Nanobody changes and their predicted effects on binding acylphosphatase

The target is a bacterial acylphosphatase: MVRRVSAYYSGMVQGVGFRFTAESIAGDLGVRGWVKNLRDGRVEIVAEAEEGALKDFLGRIEQSLSRYIRDADVKWQEPTGEFSEFRIAF

The starting binder is this nanobody, numbered sequentially along its chain: QVQLVESGGGLVQAGGSLRLSCAASGSVSSIGFVGWYRQAPGKERELVAAIVILDGFTYYADSVKGRFTISRDNAKNTVYLQMNSLKPEDTAVYYCAAELFYDTSDYWGQGTQVTVSS

Predicted complex (target, then binder):
């Protein structure tokens, strides 16, 4: 079952390769969407994939980047089907 | 603003070694992360190794673990990728990329070709 997540990460999350790490994990798992550094210092992810792949994606982000993440605000949503790839957005 | 210049690519026989350099100039004190990517013809680019400048944490793709080592020389503002035991499948253009603190952009070098012959 395809699902969608919208996530905001706070902490020392910019300048540590968050976007590049998320892109690499998404490529490994077939996750589509984007990751973006926000002007307020947070990182935003919007992603769609099968539910199991999305859970694995979020888990690997936490495992890889937990030392930099102070808080994560993750919301599950209805998928839109709008994404054909995972990209770093600006 | 940061400029990145890769060097050290070339042609090498399988089993050989190369060391790539990523020299940074400009606002180098703001660099927080440097990664090495590669892209072979007809394939998507792939992150192969990276270092977080703040704490020295390193990442390696499974395909290069034990063979490649990323390191840095703060005095020269240069990040190195030591590539040992090279295989034909390592053939690619290698790019370095940097992320700066509190900058929503990323920065890329122009790439250096690595060709591994059998």
């Amino acid at each position: 079952m395809v699902r969608r997540v919208s996530a905001y990460y706070s902490g020392m999350v910019q300048g540590v390769g968050f976007r590049f790490t998320a892109e690499s994990i998404a490529g490994d798992l077939g996750v589509r969407g984007w990751v973006k550094n926000l002007r307020d210092g947070r990182v935003e992810i919007v992603a769609e994939a099968e539910e199991g792949a999305l859970k694995d994606f979020l888990g690997r982000i936490e495992q890889s980047l937990s030392r930099y993440i102070r808080d994560a605000d993750v919301k599950w949503q209805e998928p839109t089907g709008e994404f054909s790839e995972f990209r770093i957005a600006f | 603003q940061v400029q990145l210049v890769e060097s050290g690519g070339g042609l090498v026989q399988a089993g050989g070694s190369l060391r790539l350099s990523c020299a940074a100039s400009g606002s180098v004190s703001s660099i927080g992360f440097v990664g090495w990517y590669r892209q072979a013809p007809g394939k998507e680019r792939e992150l192969v190794a990276a270092i977080v400048i703040l704490d020295g944490f390193t990442y390696y793709a499974d395909s290069v673990k034990g063979r490649f080592t990323i390191s840095r020389d703060n005095a020269k503002n240069t990040v190195y990728l030591q590539m040992n035991s090279l295989k034909p499948e390592d053939t690619a253009v290698y790019y370095c990329a940097a992320e700066l603190f509190y900058d929503t952009s990323d920065y890329w070098g122009q790439g250096t070709q690595v060709t591994v012959s059998s």

Nothing here is measured; every structure and every outcome is a computed prediction.

Q: Will F57Y/F101M let the binder engage the target more strongly?

A: No, it is predicted to bind about as strongly. In CDR2, Y57 rests against target R67 as F57 does, and adds a hydrogen bond to it. In CDR3, M101 takes over the contact of F101 with target G15. Both changes preserve the local packing, which may be why so little happens. The starting binder remains the parent sequence, on which the next variant is built.

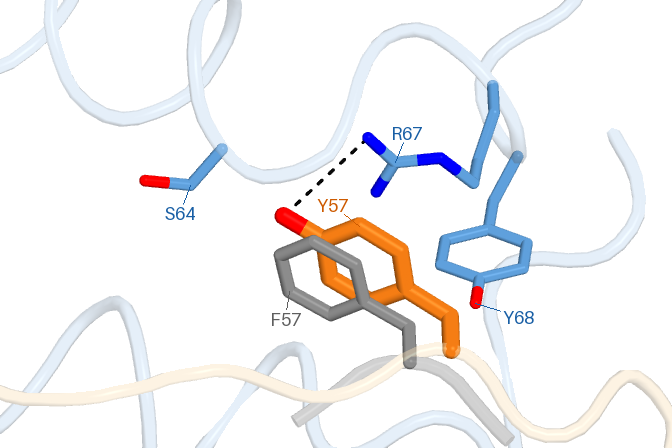
F57Y beside target S64, R67 and Y68, with the old side chain gray, the new one orange and target residues blue. The close-ups each come from a single predicted structure, whose polar contacts are dashed; the text follows the consensus of the predictions, so the two can differ.

Q: Does F33M/E99H confer improved recognition of the target?

A: No, predicted recognition worsens greatly. In the parent sequence, F33 of CDR1 lies against target V16, G17 and F20 and shares a backbone hydrogen bond with G15. E99 of CDR3 hydrogen-bonds to the target's N37 and the backbone of G15 and G17, and forms a salt bridge with R19. The variant cannot be placed reliably, plausibly because it gives up both an aromatic ring and a negative charge.

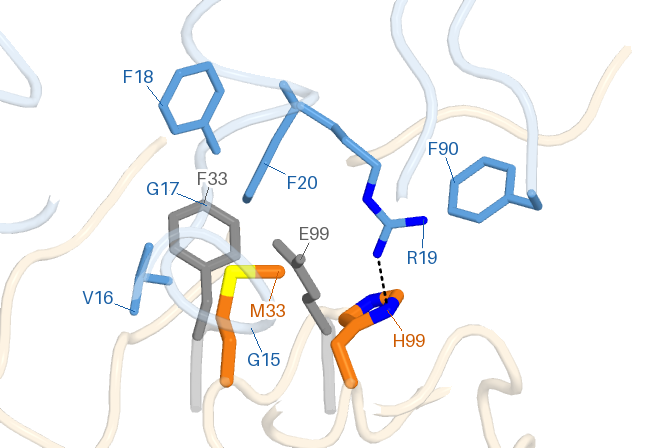
F33M/E99H with the target stretch from G15 to F20 and target F90.

Q: Is the D55M/E99A variant worth pursuing for binding?

A: No, it is expected to bind far worse, and no dependable complex emerges. Methionine is poorly suited to replace the hydrogen bond from D55 of CDR2 to target Y68. Alanine has no carboxylate to offer the target's R19 or its G15 to G17 loop. Either loss could contribute.

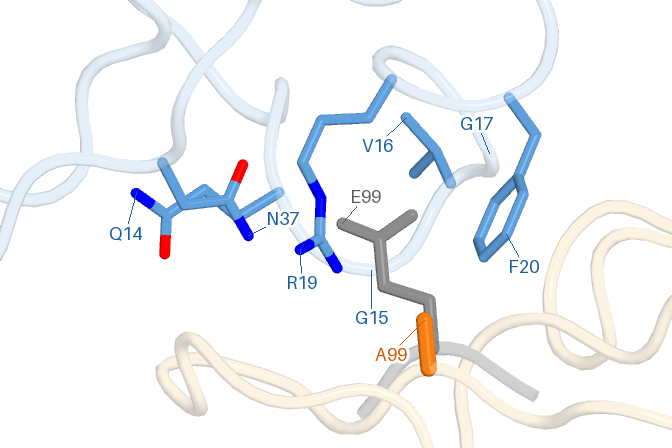
E99A among target G15, G17, R19, F20 and N37.

Q: Would G32F/F33W hurt how this binder sticks to the target?

A: Yes, it is predicted to hurt. Binder G32 only grazes target G15, while its neighbor F33 fits directly against the same target loop. Two larger side chains may crowd this close approach, although the variant's position is too uncertain to show a specific clash.

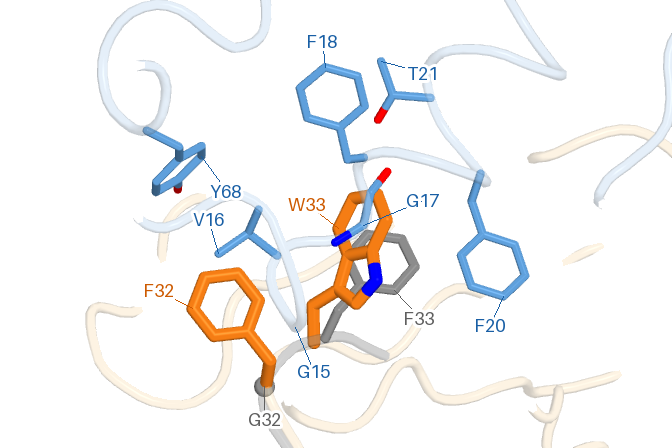
G32F/F33W laid onto the pose of the parent sequence, near target G15, V16, G17, F20 and Y68.

Q: Will G32N/D55S let the binder engage the target more strongly?

A: No, it is modelled to bind less strongly, with no trustworthy bound arrangement. Asparagine adds a side chain beside target G15 and limits the backbone freedom that glycine allows. Serine is shorter than D55 and may not reach target Y68. The two effects cannot be separated here.

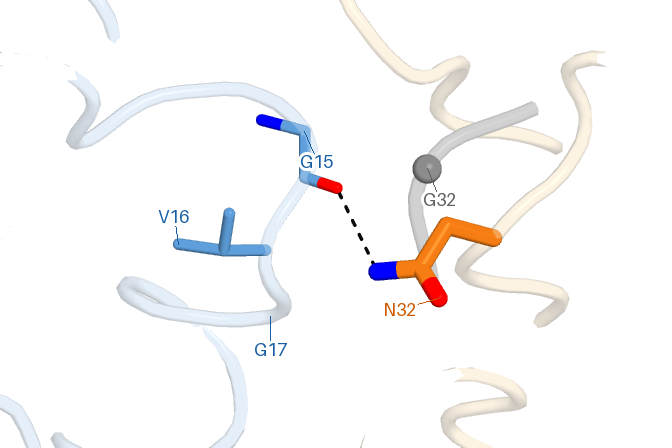
G32N next to target G15, V16 and G17.

Q: Does E99K confer improved recognition of the target?

A: No, computed recognition falls sharply, and the binder finds no clear seat on the target. This single change isolates position 99. Lysine puts a positive charge where glutamate pairs with target R19, and it cannot accept hydrogen bonds from the backbone NH groups of target G15 and G17. The site appears to call for an anion.

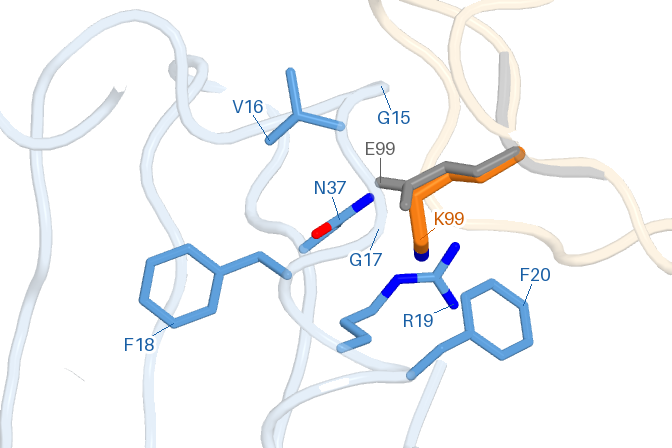
E99K overlaid on the pose of the parent sequence, with target G15, G17, R19 and N37.

Q: Is the L54F/F57Q variant worth pursuing for binding?

A: Yes, it is predicted to bind better. L54 of CDR2 has no lasting contact with the target, whereas F54 reaches target M12, and aromatic rings pack well against methionine. Q57 still lies along target R67, so that contact needs no ring. Binder A97 and W108 lose their packing against target F20. The new M12 contact is a likely source of the gain, though neither change is tested alone. This variant becomes the parent sequence.

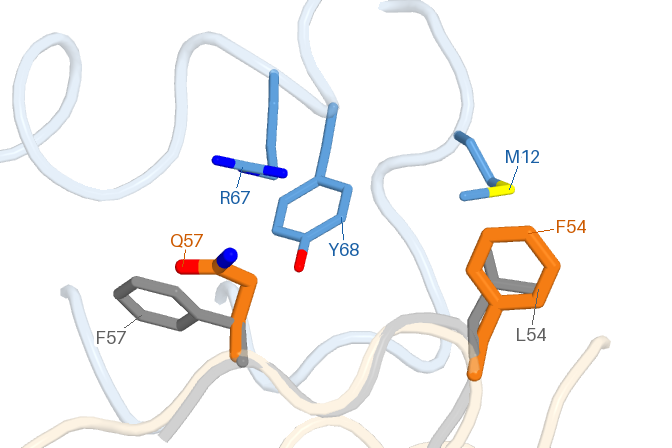
L54F/F57Q with target M12, R67 and Y68.

Q: Would V52E hurt how this binder sticks to the target?

A: Yes, it is predicted to hurt badly. V52 of CDR2 nestles against target V16 and Y68, a largely nonpolar setting. The variant yields no convincing complex, probably because burying a carboxylate there means stripping away its water with little in return.

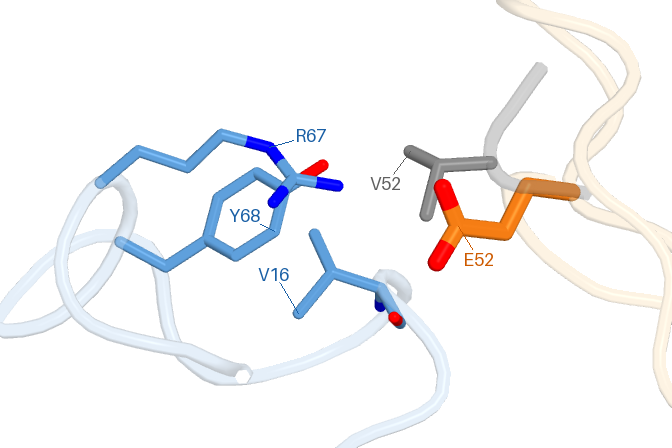
V52E near target V16, R67 and Y68.

Q: Will T104L let the binder engage the target more strongly?

A: Yes, it is expected to bind much more strongly. T104 of CDR3 only brushes target R19, N37 and F90, while L104 settles against target N37 and R39. The longer, nonpolar side chain seems to fill space that threonine leaves open, since even polar residues have carbon surfaces to pack against. T104L joins the parent sequence.

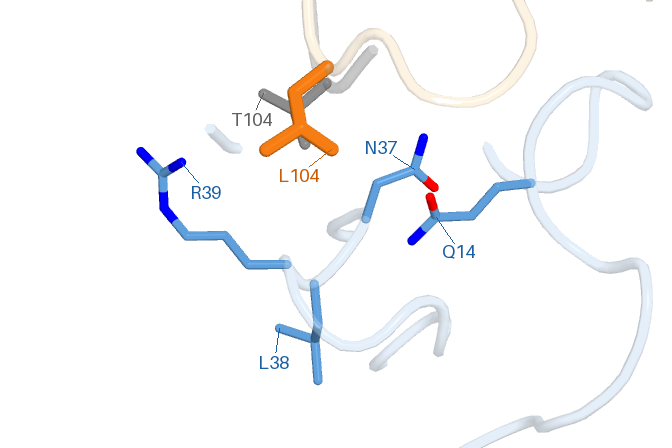
T104L beside target Q14, N37, L38 and R39.

Q: Does F101L/L104T confer improved recognition of the target?

A: No, modelled recognition is far worse. Back at position 104, threonine touches target N37 but no longer R39. L101 keeps the contact that F101 makes with target G15, and binder F54 gains one with target V16. Undoing T104L probably explains much of the drop, though the smaller side chain at 101 may add to it.

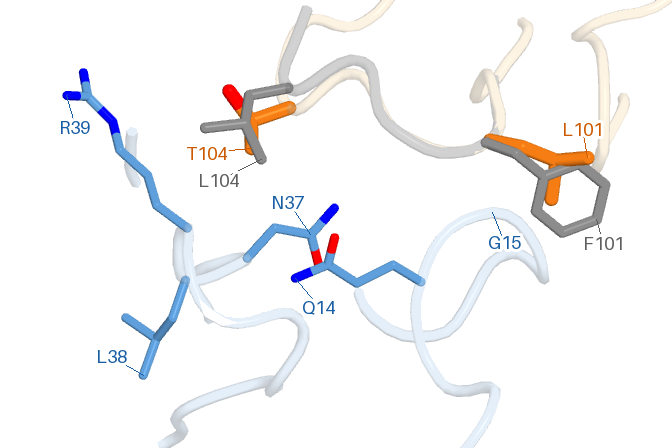
F101L/L104T with target Q14, G15, N37 and R39.

Q: Is the V52I/Q57A variant worth pursuing for binding?

A: No, its predicted binding is much worse. I52 still meets target V16 and Y68. In the current parent sequence, Q57 both hydrogen-bonds to and leans on target R67, which A57 hardly reaches. Binder D55 also stops packing against target Y68. The shortened side chain at 57, the extra bulk at 52, or both may loosen CDR2.

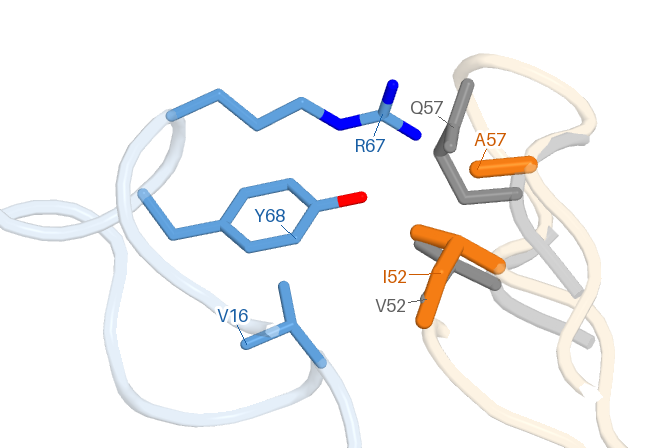
V52I/Q57A alongside target V16, R67 and Y68.

Q: Would E99Q hurt how this binder sticks to the target?

A: Yes, the predicted harm is large, and no reliable binding position remains. Glutamine is nearly the size of glutamate and can still form hydrogen bonds, but it cannot make the salt bridge to target R19. This is the cleanest sign that the charge at binder position 99 matters, probably for the bonds to the target's loop backbone as well.

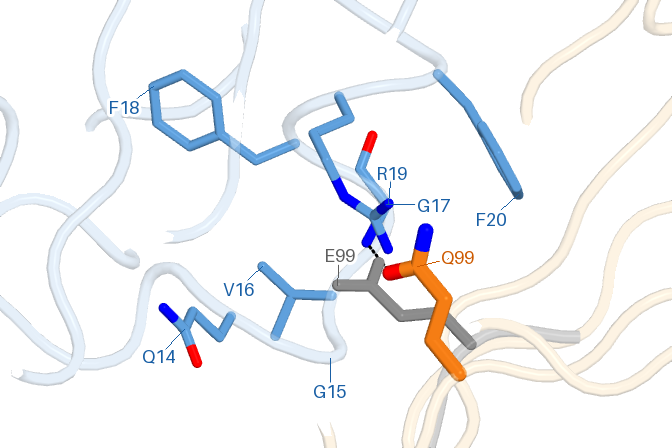
E99Q against the target stretch from Q14 to F20.

Q: Will F33L/F101R let the binder engage the target more strongly?

A: No, it is computed to bind far less strongly. L33 keeps target F20 but loses the contacts F33 has with target V16 and G17, along with the backbone hydrogen bond to G15. R101 only skims target Q14 and G15, where F101 rests on G15. CDR2 also loses packing against target R67 and Y68, while binder Y59 meets target G17 and F20, which suggests that the whole binder shifts.

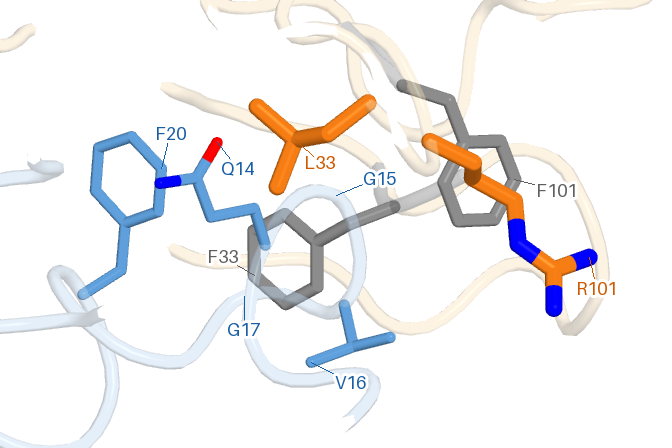
F33L/F101R with target Q14, G15, V16, G17 and F20.

Q: Does Y59S/E99D confer improved recognition of the target?

A: Yes, predicted recognition improves. D99 keeps the salt bridge to target R19 and hydrogen-bonds to the backbone of target V16 as well as G15 and G17, giving up the bond to N37. S59 in CDR2 loses the hydrogen bond from Y59 to target S24 and has no stable contact.

Nearby, binder D103 and L104 gain backbone hydrogen bonds with target N37 and R19, respectively, and binder A97 regains target F20. Binder D106 loses its salt bridge to target R19, and V52 its contact with target V16. The shorter acid may draw CDR3 closer, but its share cannot be separated from that of Y59S. Both changes enter the parent sequence.

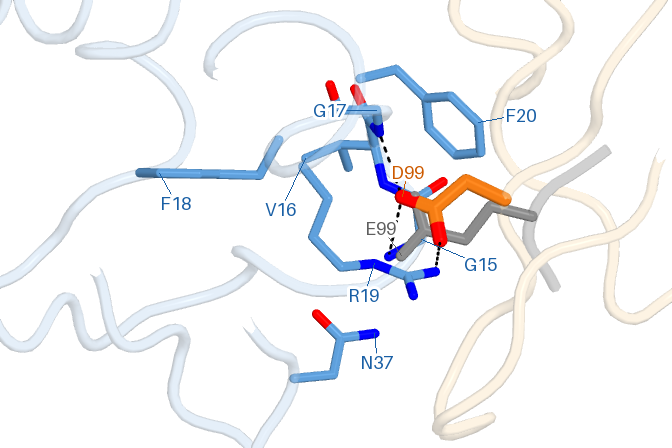
E99D among target G15, V16, G17, R19, F20 and N37.

Q: Is the V52L variant worth pursuing for binding?

A: No, it is expected to bind far worse. L52 keeps target Y68 and adds target V16, but its neighbors pay for it: F54 loses its packing against target Y68, D55 its hydrogen bond to that residue, and Q57 its contact with target R67. The larger side chain may wedge CDR2 away from this helix.

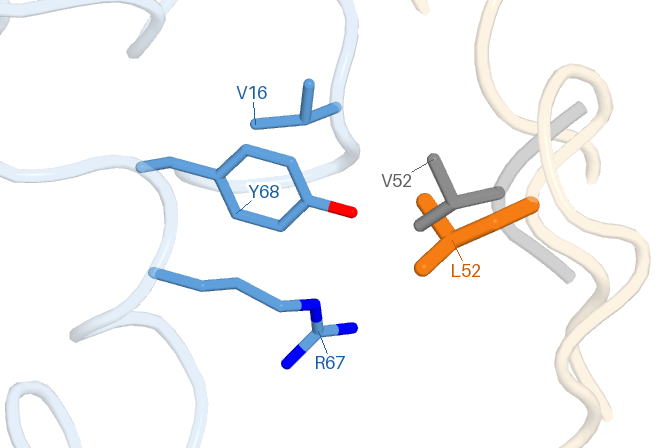
V52L beside target V16, R67 and Y68.

Q: Would D103Q/S105I hurt how this binder sticks to the target?

A: Yes, it is predicted to hurt. In CDR3, Q103 retains the backbone hydrogen bond with target N37, while I105 trades the backbone hydrogen bond between S105 and target R19 for packing against target F90. That may be a poor trade, though removing the charge at 103 could also matter.

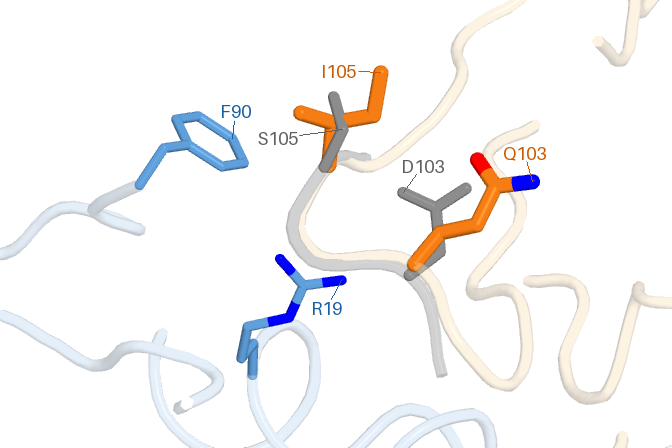
D103Q/S105I with target R19 and F90.

Q: Will D99R/S105Y let the binder engage the target more strongly?

A: No, it is modelled to bind much less strongly, and its placement becomes uncertain. Arginine brings bulk and positive charge to the spot where D99 holds target R19 and the loop backbone, echoing E99K. Tyrosine may also disturb the backbone bond between binder S105 and target R19.

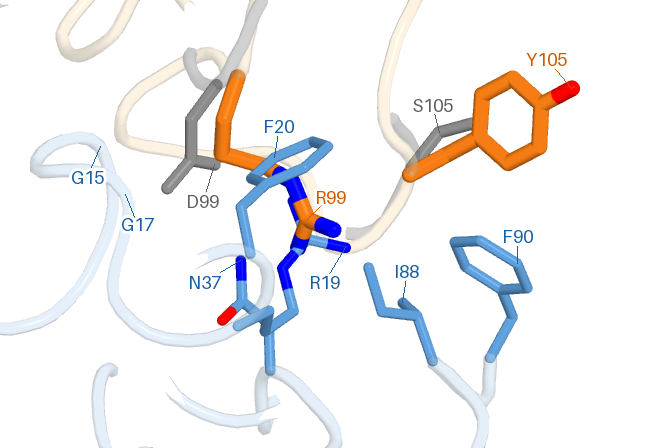
D99R/S105Y superimposed on the pose of the parent sequence, near target G15, G17, R19, I88 and F90.

Q: Does D55N/S105P confer improved recognition of the target?

A: No, computed recognition worsens greatly. N55 keeps the hydrogen bond to target Y68 but no longer packs against it. P105 touches target F90 and loses the backbone bond with target R19. Proline lacks a backbone NH and restricts the shape of a loop, which may not suit CDR3, although the lost charge at 55 could share the blame.

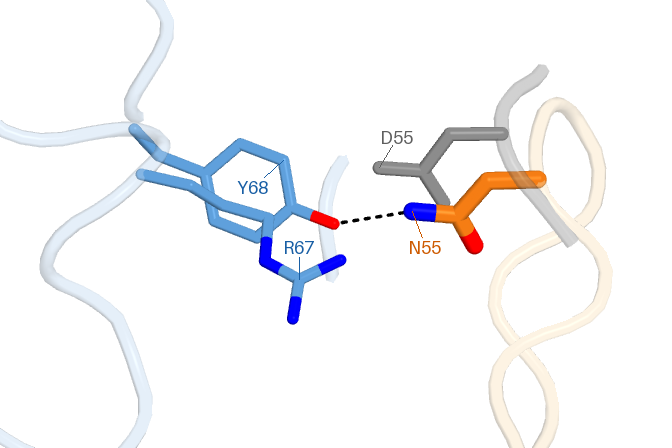
D55N next to target R67 and Y68.

Q: Is the D55Y/D103E variant worth pursuing for binding?

A: No, it is predicted to bind worse. E103 preserves the backbone bond with target N37. Y55 lies against target Y68 without the hydrogen bond that D55 makes, while binder F54 comes away from target M12 and Y68, and Q57 from target R67. These losses point toward crowding in CDR2, though D55Y is not tested alone.

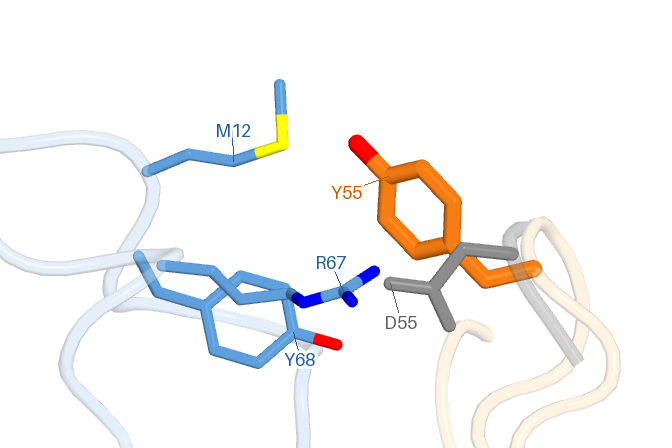
D55Y with target M12, R67 and Y68.

The best design overall carries L54F/F57Q/Y59S/E99D/T104L. It has a confidently modelled interface and is predicted to bind far better than the starting nanobody.

Its sequence is: QVQLVESGGGLVQAGGSLRLSCAASGSVSSIGFVGWYRQAPGKERELVAAIVIFDGQTSYADSVKGRFTISRDNAKNTVYLQMNSLKPEDTAVYYCAADLFYDLSDYWGQGTQVTVSS

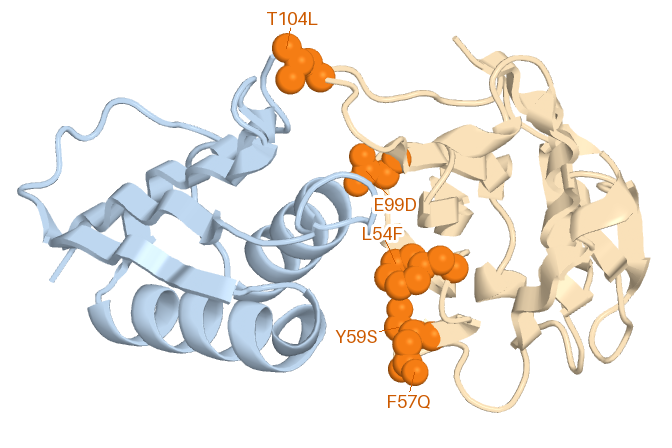
The whole final complex, with the target pale blue, the binder pale orange and the side chains of L54F/F57Q/Y59S/E99D/T104L as orange spheres.

Against this target, the predictions most consistently favor an acid at binder position 99, facing target R19 and the backbone of the G15 to G17 loop. The best design uses aspartate, and every variant with a neutral or positive residue there fares far worse. They also favor leucine over threonine at 104, against target N37 and R39. Phenylalanine at binder position 33 covers the target loop and F20, and binder Y37, A97, D106 and W108 also gather around that target ring.

In CDR2, the predictions favor a compact, nonpolar valine at 52. On the less certain evidence of paired changes, they also favor an aromatic ring at 54 for target M12, aspartate at 55 for target Y68, and a side chain at 57 long enough to reach target R67. In CDR3, similar evidence supports keeping serine at 105, with its backbone bond to target R19.

The changes to avoid are those that remove the negative charge at 99, add charge or bulk at 52 and, more tentatively, enlarge G32 or replace F33. A new nonpolar contact is not expected to help if it costs the hydrogen bonds and packing around it.